# Side-chain swaps in a nanobody against a HEAT-like repeat protein

The target is a PBS lyase HEAT-like repeat protein from Methanoregulaceae.

Target sequence: MTGHLLGVAEKTSTDIVQSIMELGKKGQPAVDFLLLALKDEDKRIRIAAAHALGEIGDRRSVEPLISMLADRDRDIRFISASALGMIGDPRATEPLASACADENCFVRITAKEALARLSCRH

Starting nanobody, numbered sequentially: EVQLVESGGGLVQPGGSLRLSCAASGSTSGTTVMAWYRQAPGKGRELVAGIARSGFTDYADSVKGRFTISRDNAKNTLYLQMNSLRPEDTAVYYCAFLILNLYTGALNLYWGQGTLVTVSS

Co-folded model of the target and the binder:
């Protein structure tokens, strides 16, 4: 699905990830597509989309990324916490505070870092 | 693809100091969080300290004020300065790097082989 929308014929997940990274460089115009990519079945595509949305910083991604903090997959919880820290929207404060008690230490560390960034950006 | 090599472990008396190093080689450009873990005999592996790529640090309560995590980005090396060592710090110490591969979208956790720290009289 995501690959066809990018016009990438016969694609591996790696090719799609690369196309997502290139699309993310367009900034705000890419946000609607990247929000769709957050729902892809392939977690590598979801990770790439979350990272790109964090780099863009558009607040439309905040609520979807907050919901990803509850994902059963450590990698998804990690990348969403990282992206929320990059965006800096205060809506993420309470969800990130909860992530500071995550069972996984890398999620905890990145959630604490993200909270510190939110404090500086207010 | 990524290799982590710890060094600096050894035997030390209570109150002494050691400095652990972890040298990383390979595709390390996507490193996000680096950490030191330890595992004492008969116990599970526990976090000692972590450092984010941005420099933000976090420590286990049991080592705060005694241990300092740091890194040298130019050398891809992670350090742990351990001061005021106690017998309960005796463990095998492991470094761990969490690396985001932006080319593939993979988020991989790499471990070193461990270095033994023994604190005893």

All structures and binding changes described here are computed, not measured.

## Tyrosine in place of Leu102

Tyrosine in place of Leu102 in CDR3 is predicted to impair binding. It keeps leucine's contacts with target Met21 and His51, but binder residues 102 and 103 both lose backbone hydrogen bonds to target Gln18. The larger ring may displace the loop.

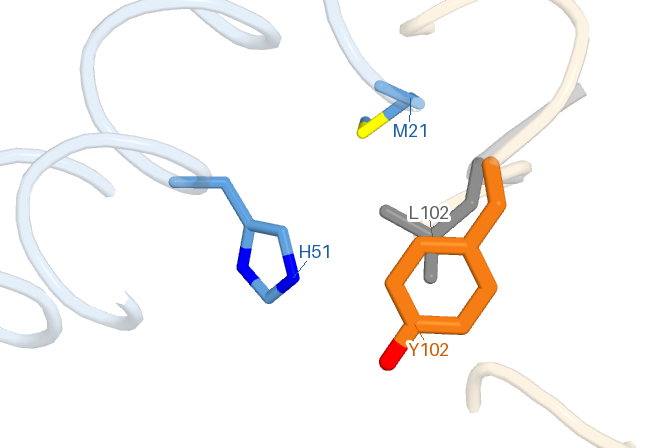
Tyrosine (orange) in place of Leu102 (gray), beside target Met21 and His51 (blue). The close-ups each come from a single predicted structure, whose polar contacts are dashed; the text counts only contacts that most of the models share.

## Asparagine in place of Gly30, leucine in place of Thr32

Together, these CDR1 swaps are predicted to impair binding severely. Gly30 has no stable target contact, while Thr32 rests against target Phe78. The candidate cannot be placed reliably, leaving the cause unresolved.

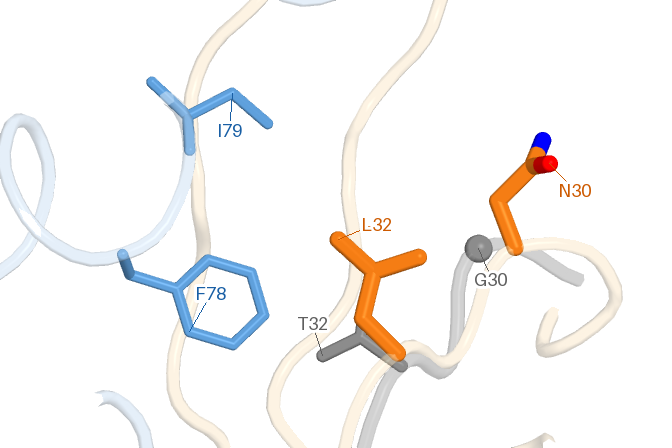
The swaps at 30 and 32, with target Phe78 and Ile79.

## Glycine in place of Leu98, phenylalanine in place of Leu107

Predicted binding is greatly impaired by this CDR3 pair. Leu98 lies against target Phe78 and Phe106, and Leu107 against Asp75 and Phe78. No dependable complex emerges; a cavity at 98 or crowding at 107 could be responsible.

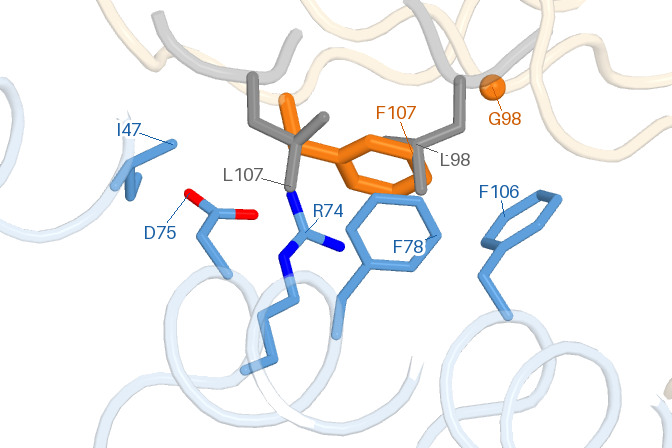
The swaps at 98 and 107, with target Asp75, Phe78 and Phe106.

## Glycine in place of Ser54, asparagine in place of Asp58

This CDR2 candidate is predicted to impair binding sharply, and its placement is uncertain. The swaps remove the hydroxyl that bonds to target Glu113 and the charge that pairs with target Lys112. Either loss might matter.

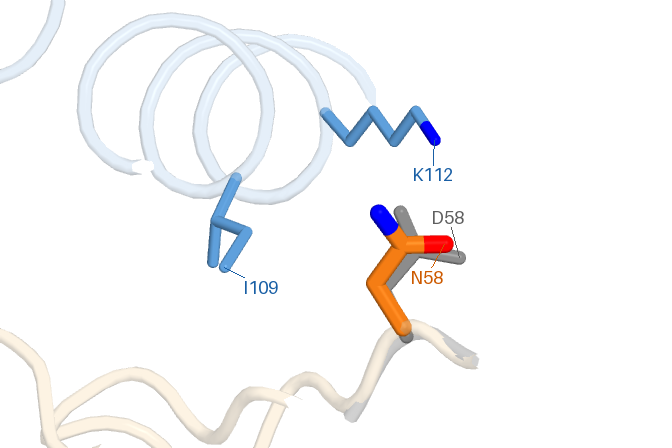
Asparagine at 58, overlaid on the earlier pose near target Ile109 and Lys112.

## Lysine in place of Leu107

Lysine at 107 is predicted to impair binding heavily. Although target Asp75 offers an opposite charge, no convincing complex forms. Leucine's nonpolar contact with target Phe78 probably matters more. The starting nanobody remains the current lead.

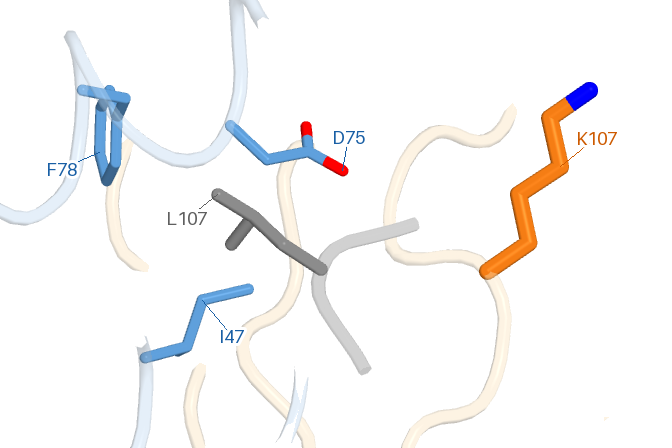
Lysine at 107, overlaid on the earlier pose near target Ile47, Asp75 and Phe78.

## Histidine in place of Leu100

This CDR3 swap is predicted to improve binding and becomes the current lead. Leucine touches target His51, whereas histidine also reaches Ile47. The flat ring seems to fit this partly polar surface better, although binder Leu102 loses contact with target Met21.

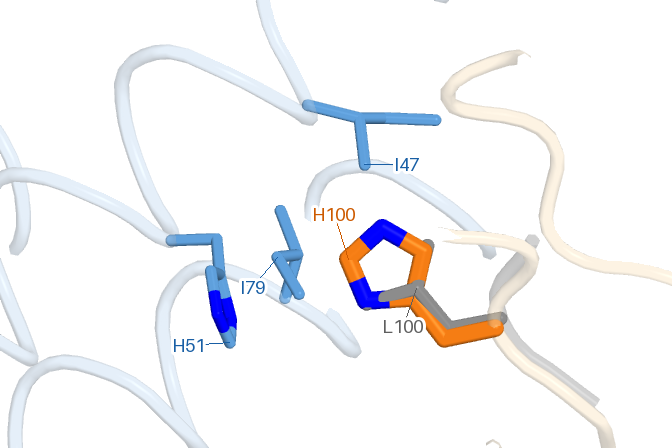
Histidine in place of Leu100, with target Ile47, His51 and Ile79.

## Arginine in place of Leu98, tryptophan in place of Tyr103

Combined, these CDR3 swaps are predicted to impair binding. Arginine retains contact with target Phe78 and Phe106 and pairs with Asp75, but approaches the like-charged Arg74. Tryptophan touches target Gln18 while losing tyrosine's backbone hydrogen bond to it and its contact with Thr14. Repulsion or lost anchoring may outweigh the new salt bridge.

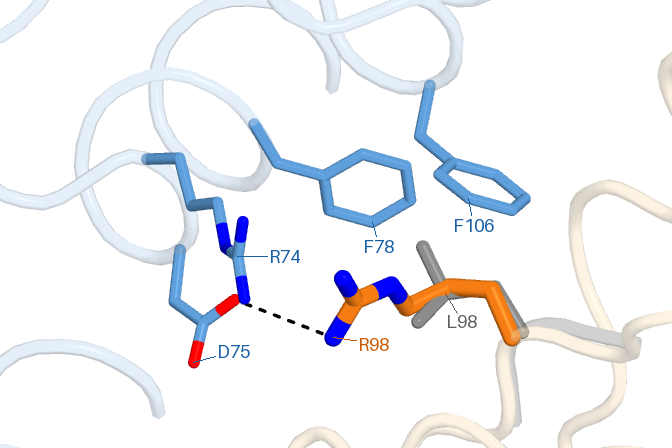
Arginine at 98, with target Arg74, Asp75, Phe78 and Phe106.

## Valine in place of Ser54

A large impairment of binding is predicted for valine at 54. It still touches target Glu113 but cannot supply serine's hydrogen bond. Nearby contacts also shift, yet the likeliest cost is leaving a carboxylate against a nonpolar group.

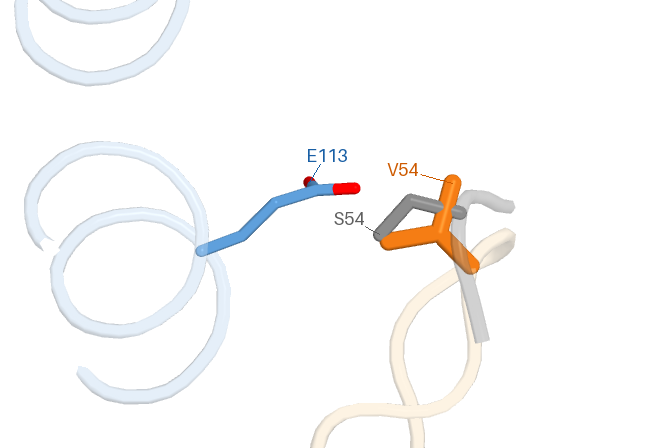
Valine in place of Ser54, beside target Glu113.

## Serine in place of Leu107

Serine here is predicted to impair binding greatly, with no trustworthy binding geometry. It is probably too short and polar to cover target Phe78 as leucine does. Together with lysine, it suggests that this position needs nonpolar bulk.

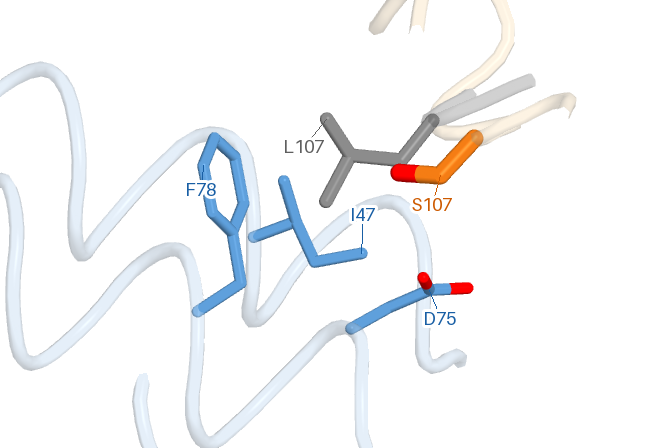
Serine in place of Leu107, with target Ile47, Asp75 and Phe78.

## Serine in place of Phe56

Predicted binding is badly impaired by this CDR2 swap, and the complex is poorly defined. Phenylalanine spans target Lys112, Glu113 and Ala116, presumably covering their nonpolar carbons, an area that serine cannot match.

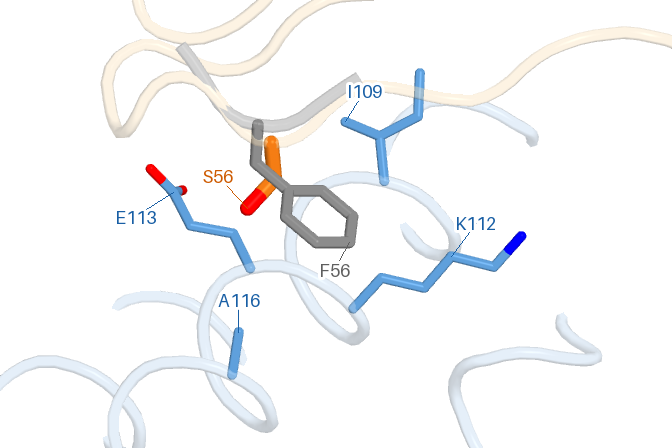
Serine at 56, overlaid on the earlier pose near target Lys112, Glu113 and Ala116.

## Serine in place of Ala52

Serine at this CDR2 position is predicted to improve binding. Alanine only grazes target Ile109 and Glu113, whereas serine hydrogen-bonds to Glu113, plausibly because its hydroxyl adds a donor with little bulk. Binder Thr57 gains a backbone hydrogen bond to target Lys112, and binder Asp58 trades close packing against Lys112 for contact with Ile109 and a salt bridge to Arg108. This candidate, retaining His100, becomes the current lead.

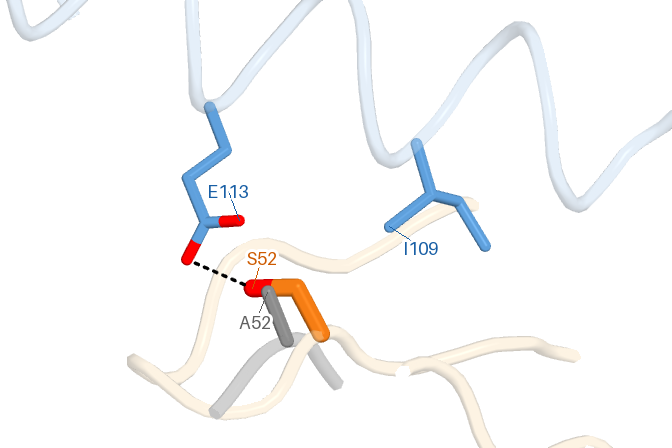
Serine in place of Ala52, with target Ile109 and Glu113.

## Leucine in place of Phe56, methionine in place of Asp58

The pair is predicted to impair binding severely and yields no reliable arrangement. It removes both the ring covering target Lys112, Glu113 and Ala116 and the charge paired with Arg108. Their contributions cannot be separated.

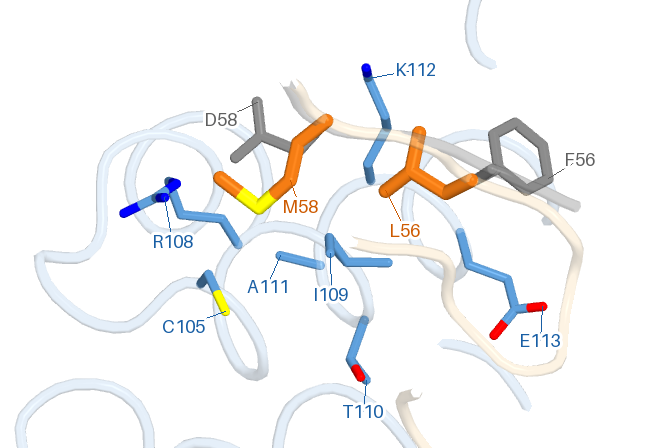
The swaps at 56 and 58, overlaid on the earlier pose near target Arg108, Lys112 and Glu113.

## Lysine in place of Ala106, phenylalanine in place of Leu109

These CDR3 swaps are predicted to impair binding markedly. Alanine merely brushes target Arg44, but lysine presses against it, bringing positive charges together. Phenylalanine preserves leucine's contact with target Phe106. Repulsion is a plausible cause, though neither swap is tested alone.

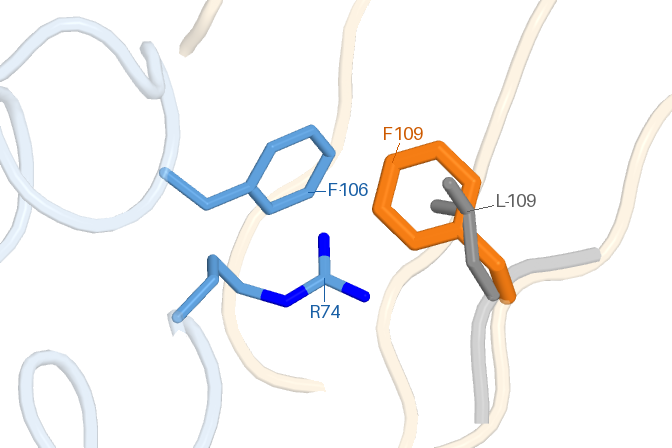
Phenylalanine in place of binder Leu109, with target Arg74 and Phe106.

## Leucine in place of Ser52

Leucine at 52 is predicted to impair binding greatly, leaving the docking uncertain. It cannot donate serine's hydrogen bond to target Glu113. Because alanine is tolerated without that bond, excess bulk probably contributes.

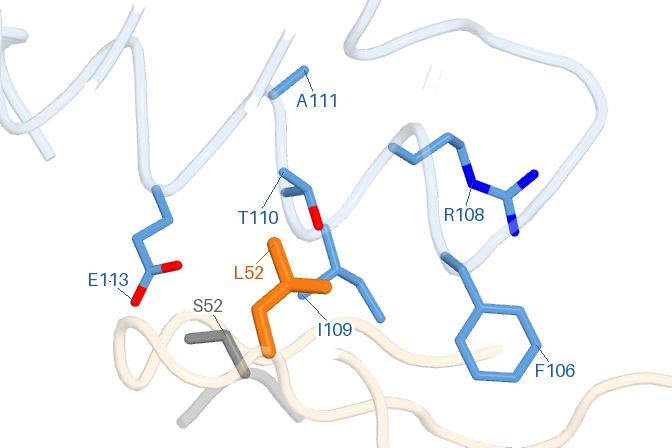
Leucine at 52, overlaid on the earlier pose near target Ile109 and Glu113.

## Valine in place of Ile51, phenylalanine in place of Leu98

Binding is predicted to improve with this pair, and both swaps enter the current lead. In CDR2, valine skims target Ile109 just as isoleucine does. In CDR3, phenylalanine keeps contact with target Phe78 and Phe106 and adds Arg74, while binder Ala35 loses contact with Phe106. A neutral ring may suit these aromatic and cationic neighbors, but its effect is not isolated.

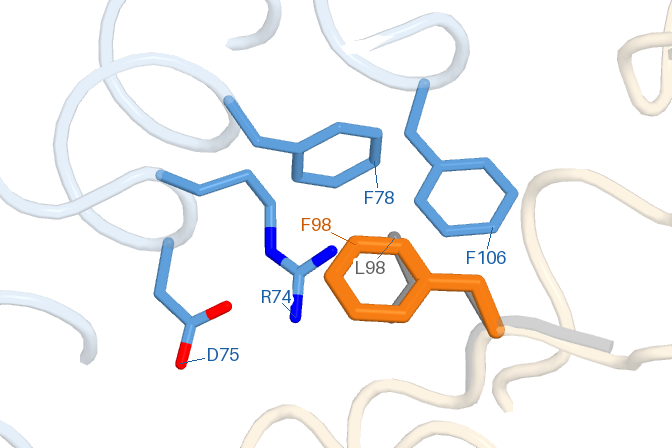
Phenylalanine in place of Leu98, with target Arg74, Phe78 and Phe106.

## Leucine in place of Tyr103, tyrosine in place of Gly105

This CDR3 candidate is predicted to impair binding substantially. Where glycine makes only glancing contacts, tyrosine meets target Val17, Met21, Ala48 and His51. However, position 103 loses its hold on target Thr14 and Gln18, binder Leu102 loses Gln18 and His51, and binder His100 loses Ile47. The new contacts apparently come at the expense of the loop's existing fit.

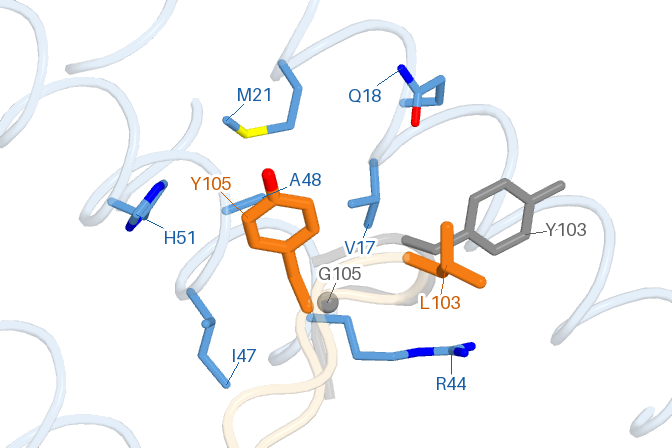
The swaps at 103 and 105, with target Val17, Gln18, Met21 and His51.

## The final design and what the target favors

The best design carries Val51, Ser52, Phe98 and His100. It has a confidently modelled interface and is predicted to bind far better than the starting nanobody.

Final sequence: EVQLVESGGGLVQPGGSLRLSCAASGSTSGTTVMAWYRQAPGKGRELVAGVSRSGFTDYADSVKGRFTISRDNAKNTLYLQMNSLRPEDTAVYYCAFFIHNLYTGALNLYWGQGTLVTVSS

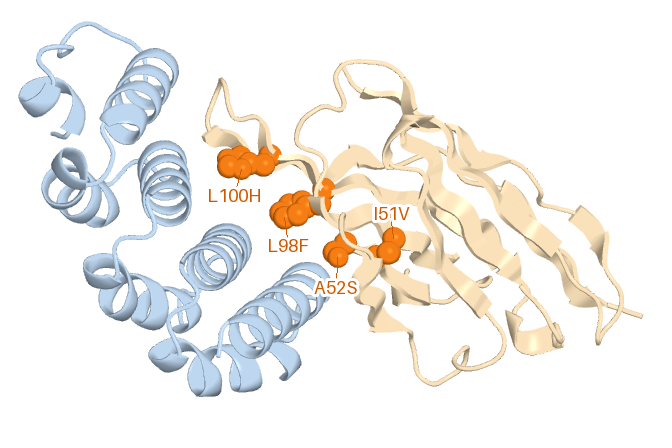
The final complex, with the target pale blue, the binder pale orange and the changed side chains as orange spheres.

The predictions favor nonpolar cover for target Phe78 and Phe106, particularly from leucine at binder 107 and phenylalanine at 98, the latter tested only alongside Val51. Histidine at 100 suits target Ile47 and His51, while binder Leu102 and Tyr103 hold target Gln18 through backbone hydrogen bonds.

In CDR2, they favor small hydroxyl side chains at 52 and 54 for target Glu113, and a broad ring at 56 over Lys112, Glu113 and Ala116. Aspartate at 58 complements target Arg108 and Lys112, although it is never changed alone.

They disfavor larger nonpolar residues at 52 and 54, serine at 56, tyrosine at 102, and polar or charged residues at 107. Paired swaps also suggest avoiding positive charge near target Arg44 and Arg74, and CDR3 changes that sacrifice the bonds to Gln18.